The target is a MmcQ/YjbR family DNA-binding protein from Acidobacteriaceae.

Target sequence: MDAERARAFLLKMPHVVETLQWGNNLVFWVGDKAIGGKMFVLIDLDRGDKAIVSYAAGPERYGELLELDGLIPAPYMARIFWVAAGHWGAHKDSDWERELTAAYELTMRKLPPKVVRVLALPAAERKRVVAAARKAAKAKR

Starting nanobody sequence: EVQLVESGGGLVQAGESLRLSCAASGSVSEIFIAGWYRQPPGKQREGVAAISSNGDTFYAESVKGRFAISKANAKNTVYLQMNSLRPEDTAVYYCKVTDPTGEYWGQGTQVTVSS

The predicted pose of the binder on its target:
């Protein structure tokens, strides 16, 4: 697994949106940020020494995952039950796909009702709502 | 890949009820968002009802109080109970489900409500 392959895998899942934030961090959301979507994966393109990839583990699996070699509490996100890896060798490729899918599933279950309502719209209407939300968010900056 | 089989459509009189079913099969994991959509004659497809994985429900204003969406997770099946049907409810009804692998649509089932 590497950053490019992980990115390609993540973007295949429905309603996943990528942003570039906090310098060179690829941030993956379930649902567009402008409509209140939630982050579930972060890839540090600057290749930080301790955390190159972080993901939502959830309260049930957080402690169990931290017992694995190569996994640590995610910097700045441990209190919301994220874990991080310093290298892609922390998991096999199939385990990475399973872990990233689990992060997506967890995040999809936690989406606010207002976000789910938008994701459930017909595609053309959803696109218009997201575009309007992006415009409104840009105007407030 | 997920396949959807819709059933329960037909011809009914105004004021009667129908129950639509949408059964998902194939490589189905968890259904996160499911919904019913309809296309009235000569009109664009519109949302009718949706349900989230945790059971939150959403309705179009025109059907609120008359229609109820539900799911049976053990059967990977989504239902639409349609009560107090009106001629304007006449449409082809489609279900859609979302899982980690994609968004999937049914082929549609005709609902015709005569006065």
């Amino acid at each position: 697994m590497d950053a490019e392959r992980a990115r390609a895998f993540l973007l295949k899942m429905p309603h996943v949106v990528e942003t570039l934030q906090w310098g060179n961090n690829l941030v993956f959301w379930v649902g567009d940020k402008a409509i209140g979507g939630k982050m579930f994966v972060l890839i540090d393109l600057d290749r930080g020494d301790k955390a190159i990839v972080s993901y939502a583990a959830g309260p049930e699996r957080y402690g169990e995952l931290l017992e694995l070699d190569g996994l640590i509490p995610a910097p700045y996100m441990a209190r919301i039950f994220w874990v991080a890896a310093g290298h892609w060798g922390a998991h096999k490729d199939s385990d990475w796909e399973r872990e990233l899918t689990a992060a997506y599933e967890l995040t999809m279950r936690k989406l606010p009702p207002k976000v789910v309502r938008v994701l459930a719209l017909p595609a053309a209407e959803r696109k218009r709502v997201v575009a309007a939300a992006r415009k409104a968010a840009k105007a407030k900056r | 890949e997920v396949q959807l089989v819709e059933s329960g459509g037909g011809l009914v009189q105004a004021g009667e009820s129908l129950r639509l079913s949408c059964a998902a099969s194939g490589s189905v994991s968890e259904i996160f968002i499911a919904g019913w959509y309809r296309q009235p004659p000569g009109k664009q497809r519109e949302g009718v009802a949706a349900i989230s994985s945790n059971g939150d429900t959403f309705y179009a204003e025109s059907v609120k109080g008359r229609f109820a969406i539900s799911k049976a997770n053990a059967k990977n099946t989504v239902y639409l109970q349609m009560n107090s049907l009106r001629p304007e409810d006449t449409a082809v009804y489609y279900c859609k489900v979302t899982d980690p692998t994609g968004e999937y649509w049914g082929q549609g089932t005709q609902v015709t409500v005569s006065s």

All structures and binding outcomes here are computed predictions, and none has been measured in an experiment.

## Variant 1: F32W

Q: In the binder's CDR1, F32 rests against target E105, M108 and R109. How would you describe the impact of F32W on binding?

A: Strongly negative, most likely, and no reliable complex is predicted. The larger indole may not fit against this helix. The starting design remains the parent sequence.

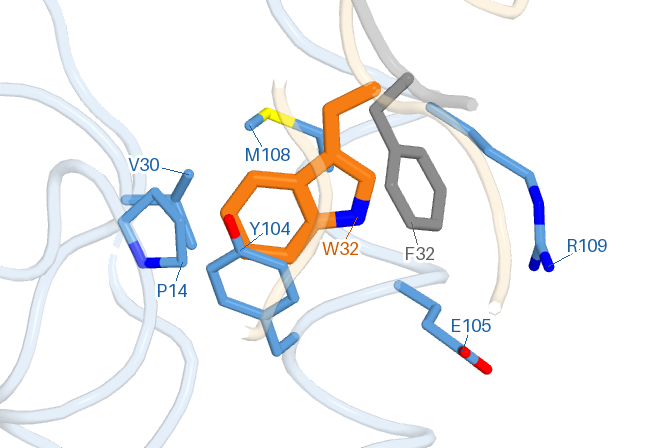
F32W overlaid on the parent pose near target E105, M108 and R109, with the old side chain gray, the new one orange and target residues blue. Dashes in these pictures mark polar contacts in a single prediction; a bond that most other predictions lack is treated as absent in the text.

## Variant 2: K96D

Q: Binder K96, in CDR3, sits near target R126, another positive charge. Does K96D represent an improvement?

A: No, a large predicted regression, with no dependable placement on the target. The contacts do not explain this, since aspartate should attract arginine. K96 stays.

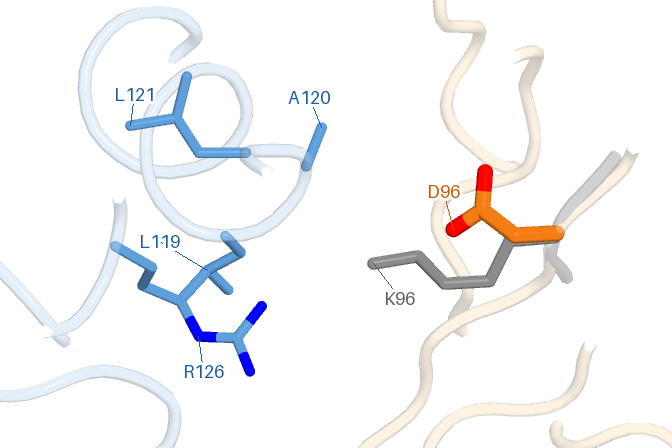
K96D overlaid on the parent pose near target L121 and R126.

## Variant 3: I33V

Q: CDR1's I33 nestles against target M108, V116, L119 and A120. Does I33V weaken binding?

A: Yes, severely in the prediction, which finds no convincing complex. Valine is one carbon smaller and probably underfills this hydrophobic patch, so we keep isoleucine.

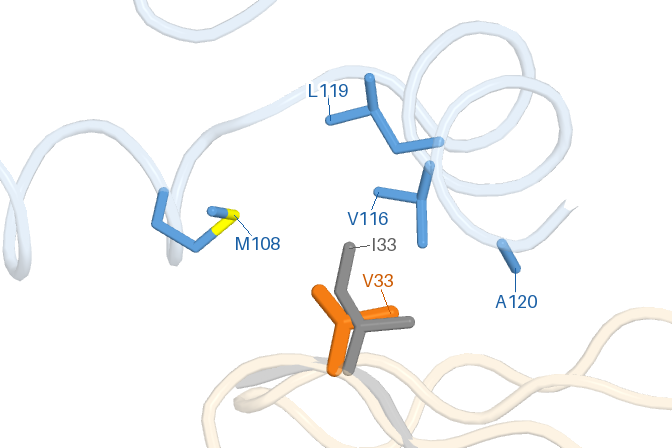
I33V with target M108, V116, L119 and A120.

## Variant 4: G102F

Q: G102 in CDR3 grazes target P14. Does G102F leave the target bound more firmly than the parent sequence does?

A: No, far less firmly as modelled, with the binder's position uncertain. The loop may need glycine's flexibility or lack room for a ring. G102 stays.

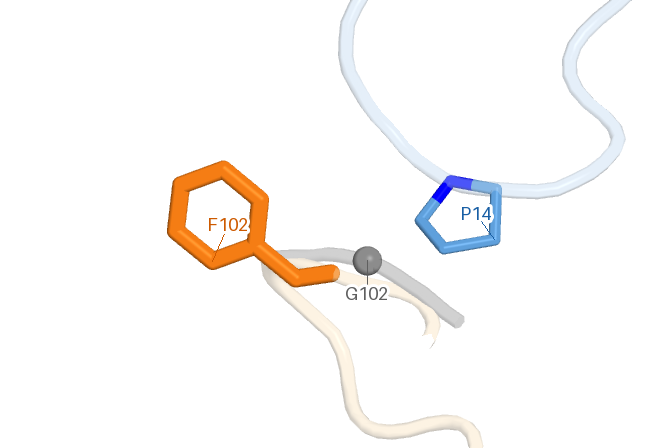
G102F beside target P14.

## Variant 5: N54G

Q: N54 in CDR2 only brushes target R109. What impact does N54G have?

A: Negligible, as predicted. Glycine makes no lasting target contact, which suggests that the amide contributes little in this design. The parent sequence is unchanged.

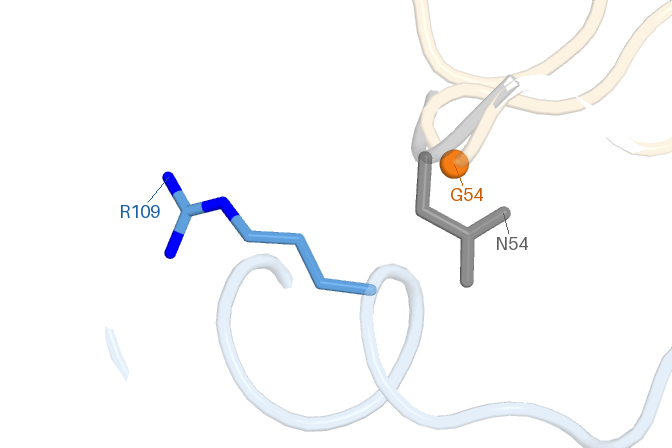
N54G beside target R109.

## Variant 6: S53G

Q: Next door in CDR2, S53 also skims target R109. Is S53G an improvement?

A: No, a predicted regression, so it is dropped. Glycine loses even that light contact and may make the loop too mobile.

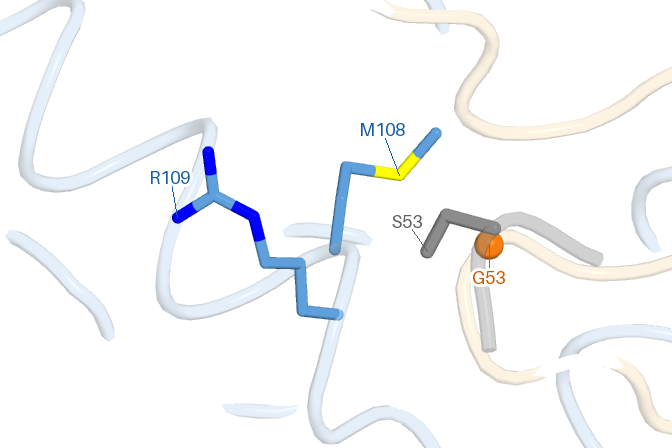
S53G with target M108 and R109.

## Variant 7: S29D

Q: CDR1's S29 lightly touches target E105. Does S29D weaken binding?

A: Yes, predicted binding falls sharply, and no trustworthy complex emerges. Repulsion between aspartate and the target's glutamate is a possible cause. Serine stays.

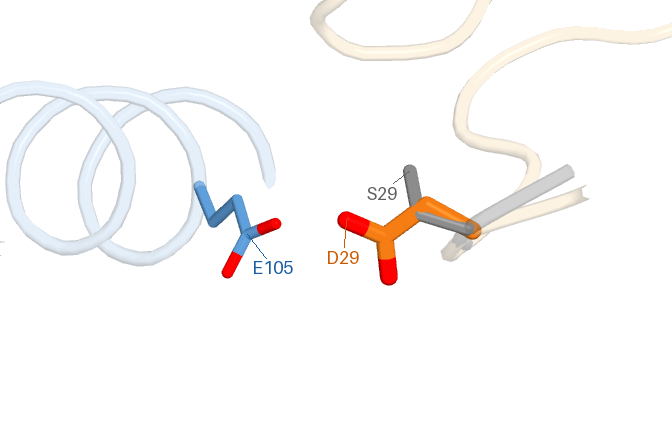
S29D beside target E105.

## Variant 8: S52Y and F58I

Q: In CDR2, S52 lies against target V116, while F58 covers target P113, V116 and R117. Do S52Y and F58I together hold the target more firmly?

A: No, much less firmly by prediction, with no settled binding mode. Losing the flat ring or crowding position 52 could be responsible, and this variant cannot separate the two. Neither is kept.

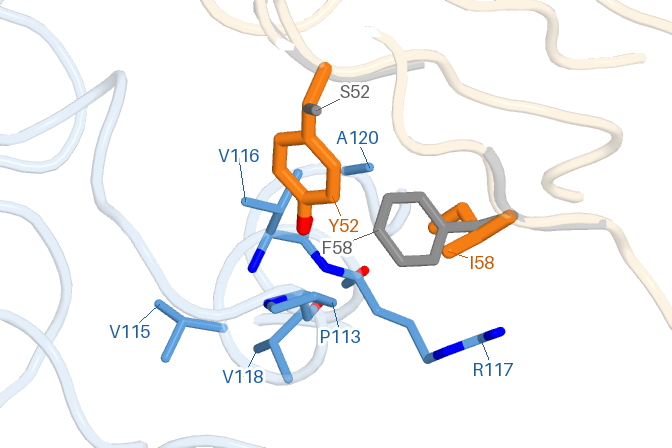
S52Y and F58I overlaid on the parent pose near target P113, V116 and R117.

## Variant 9: S53V

Q: Return to binder S53 and its glancing contact with target R109. How would you describe the impact of S53V?

A: Positive, the prediction says. Valine packs against R109, although binder S52 loosens from target V116. Arginine's stem is nonpolar, so it plausibly suits valine better than serine or glycine. S53V joins the parent sequence.

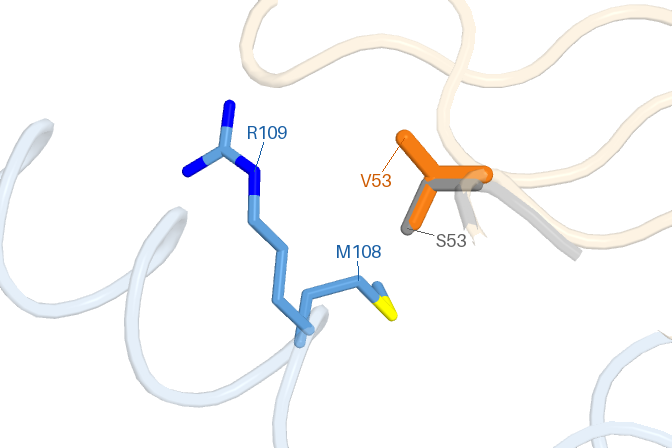
S53V with target M108 and R109.

## Variant 10: E103A

Q: CDR3's E103 leans on target P14 and hydrogen-bonds to target H15. Does E103A improve binding?

A: No, predicted binding is neither better nor worse. Alanine loses the hydrogen bond and merely grazes P14, while binder F32 gains contact with target Y104. The bond may be dispensable, or its loss offset. E103 stays.

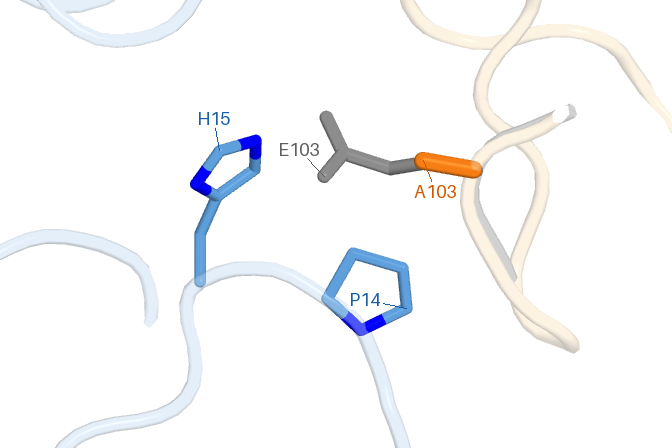
E103A with target P14 and H15.

## Variant 11: F58Q

Q: Binder F58 spreads its ring over target P113, V116 and R117. Does F58Q weaken binding?

A: Yes, drastically as computed, leaving no credible complex. This lone replacement suggests that a flexible, polar side chain cannot stand in for the broad hydrophobic ring. We keep F58.

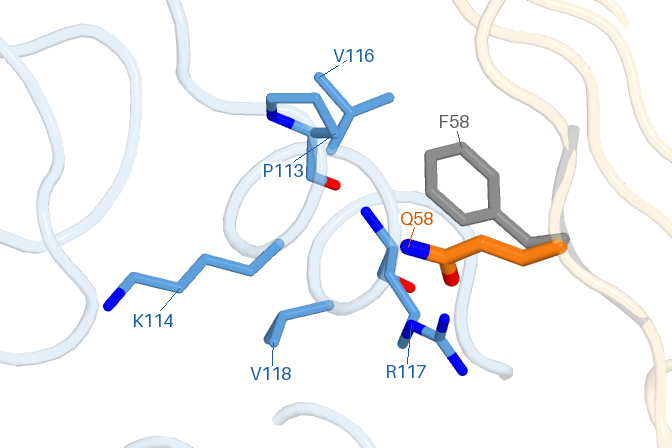
F58Q overlaid on the parent pose near target P113, V116 and R117.

## Variant 12: S29G

Q: Binder S29 now has no persistent target contact. Does S29G leave the target bound more firmly?

A: No, about as firmly in the model. Glycine likewise stays clear of the target, and binder F32 picks up target Y104. Serine's hydroxyl seems unimportant, but the parent sequence stands.

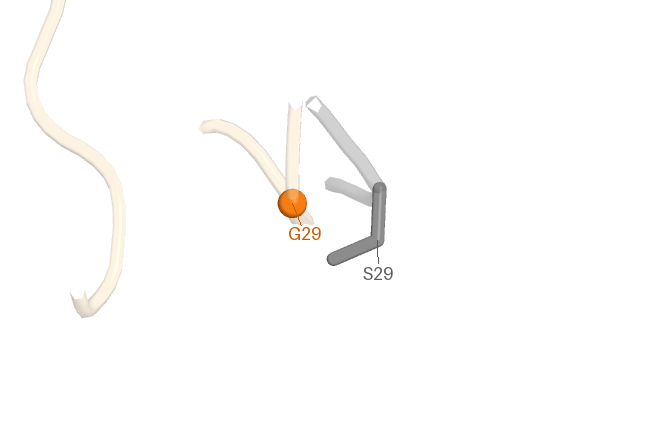
S29G, with no target residue close enough to draw.

## Variant 13: F32L

Q: Consider again binder F32, lying on target E105, M108 and R109. What is the impact of F32L?

A: Positive, according to the prediction. Leucine packs against target Y104, E105 and M108. Binder N54 now rests on target R109, while binder I33 loses its packing on target A120. A smaller hydrophobic side chain probably fits this helix better, consistent with the tryptophan result. F32L is carried forward.

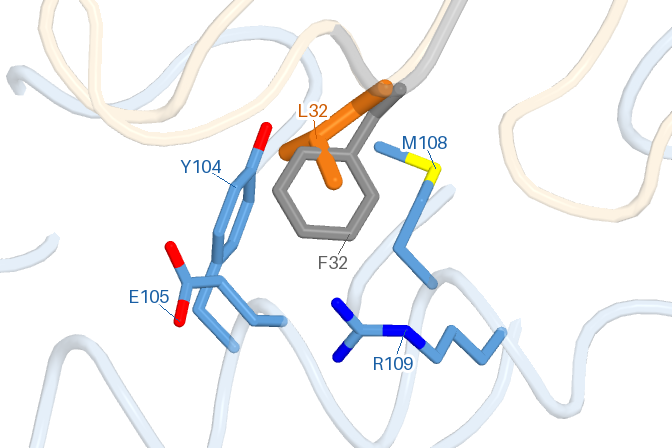
F32L with target Y104, E105, M108 and R109.

## Variant 14: E103R

Q: Binder E103 still meets target P14 and hydrogen-bonds to target H15. Does E103R represent an improvement?

A: No, a steep predicted regression without a well-defined complex. Alanine is tolerated, so the lost bond is an unlikely cause. Arginine's length, or its charge near target R126, is more plausible. It is discarded.

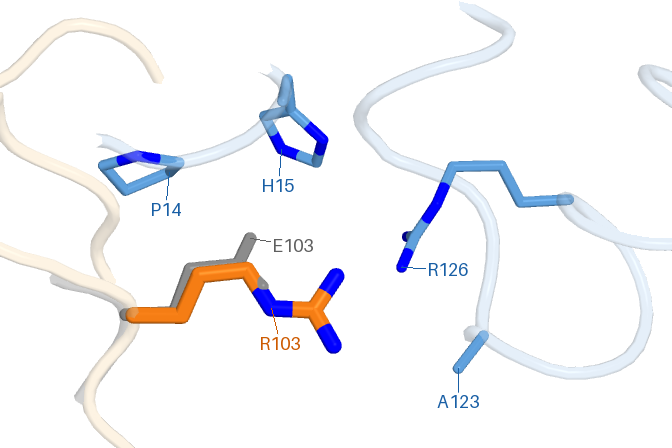
E103R overlaid on the parent pose near target P14, H15 and R126.

## Variant 15: V53Y and F58E

Q: Binder V53 presses on target R109, and binder F58 on target P113, V116 and R117. Do V53Y and F58E weaken binding?

A: Yes, greatly in the prediction, which cannot place the binder reliably. As with F58Q, losing the ring may be enough, though tyrosine's bulk could contribute. Both are dropped.

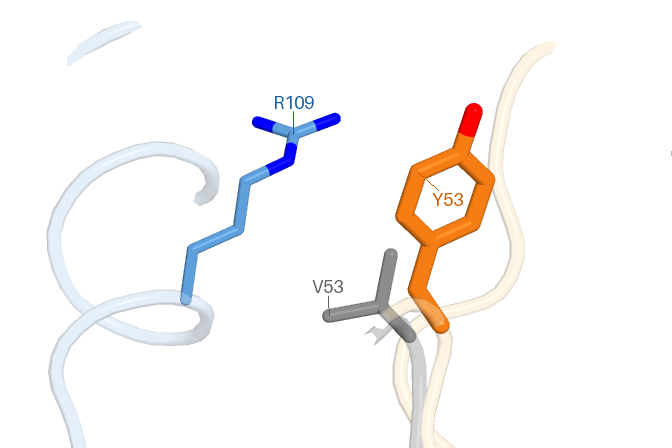
V53Y overlaid on the parent pose near target R109.

## Variant 16: D99I and P100A

Q: In CDR3, D99 brushes target P14 and Y104, and P100 sits against target T101, Y104 and E105. Do D99I and P100A leave the target bound more firmly?

A: Yes, more firmly as modelled. Yet I99 only skims P14, A100 packs against Y104 alone, and binder N54 stops packing on target R109. These contacts do not explain the gain. Removing a charge or relaxing the loop might, but neither replacement can be credited alone. Both enter the parent sequence.

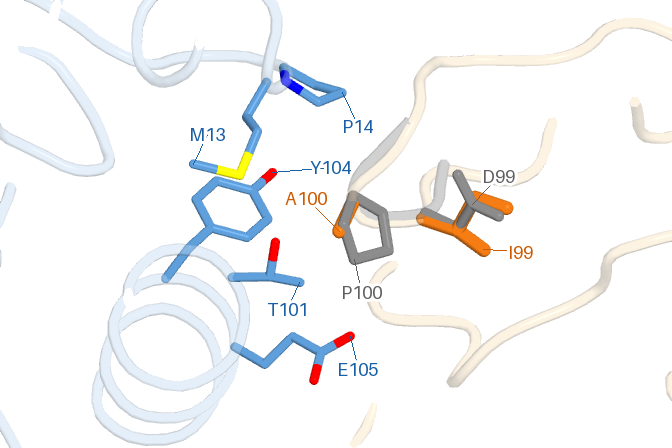
D99I and P100A with target P14, T101, Y104 and E105.

## Variant 17: S29D and S52F

Q: Binder S29 now grazes target E105, and binder S52 grazes target V116. How would you describe the impact of S29D with S52F?

A: Negative, by prediction. D29 holds no stable contact, while F52 reaches target M108, R109 and V116, and binder A100 gains target E105. However, binder N54 loses a hydrogen bond to the target's R109 backbone, and binder D56 comes off target P113. The ring may displace CDR2, and S29D is already suspect from variant 7. Neither is kept.

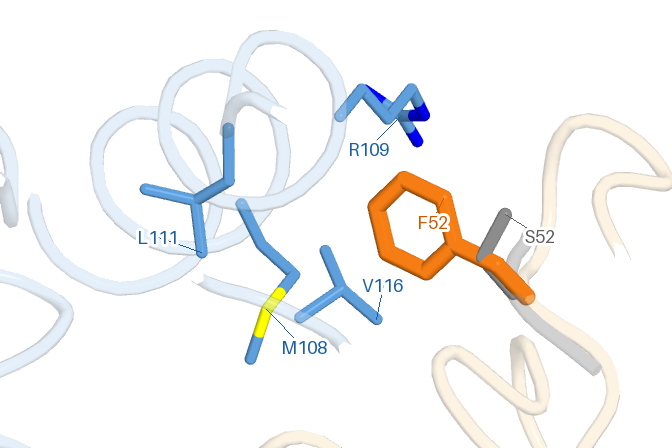
S52F with target M108, R109, L111 and V116.

## Variant 18: L32Y and I99W

Q: Binder L32 fits against target Y104, E105 and M108, while binder I99 just reaches target P14. Do L32Y and I99W improve binding?

A: No, a predicted regression. Y32 hydrogen-bonds to target E105 and packs against E105, M108 and R109, while W99 only brushes target P14 and Y104. Binder I33 regains target A120, and binder E30 no longer sits near the like-charged target E105. Extra bulk at position 32 may outweigh these gains, though W99 could share the blame. The parent sequence stands.

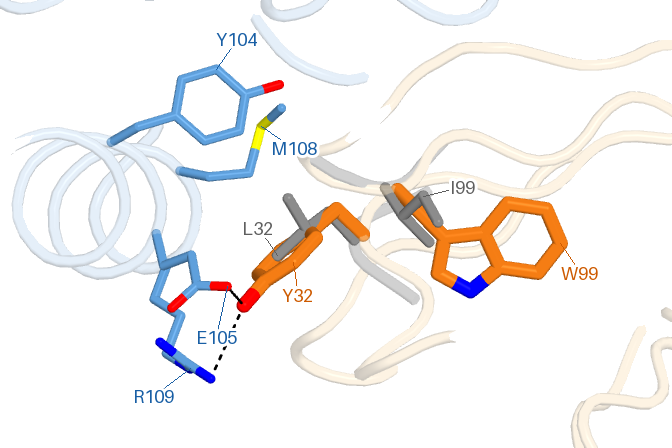
L32Y and I99W with target Y104, E105, M108 and R109.

## The final design

The best design carries F32L, S53V, D99I and P100A. It is predicted to bind far better than the start, with a confidently modelled interface.

Final sequence: EVQLVESGGGLVQAGESLRLSCAASGSVSEILIAGWYRQPPGKQREGVAAISVNGDTFYAESVKGRFAISKANAKNTVYLQMNSLRPEDTAVYYCKVTIATGEYWGQGTQVTVSS

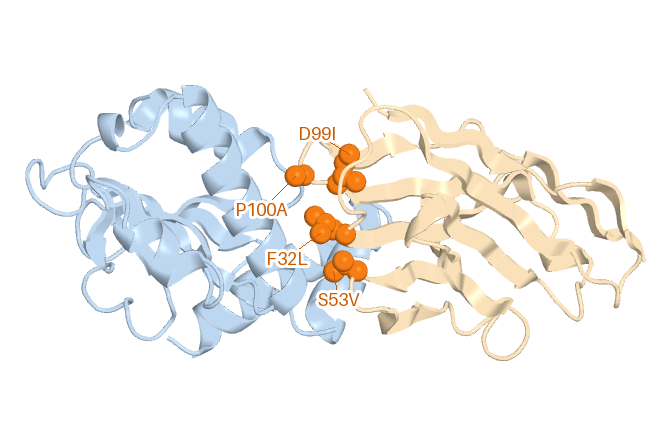
The whole final complex, with the target pale blue, the binder pale orange and side chains that differ from the start as orange spheres.

## What this target wants

The predictions favor hydrophobic side chains of the proper size along the target's helices. On the binder, that means leucine at 32 against target Y104, E105 and M108, and isoleucine at 33 against target M108, V116 and L119. In CDR2, they favor valine at 53 on target R109 and phenylalanine at 58 over target P113, V116 and R117. In CDR3, I99 and A100 are favored as a pair.

The modelled interface also includes binder E30's salt bridge to target R109 and binder Y37's hydrogen bond to the target's A120 backbone, though no variant tests either.

The predictions disfavor tryptophan at binder position 32, shortening I33, glycine at 53, removing the F58 ring and phenylalanine at 102. They also disfavor the charge changes S29D, K96D and E103R, even where the new charge looks complementary to the target.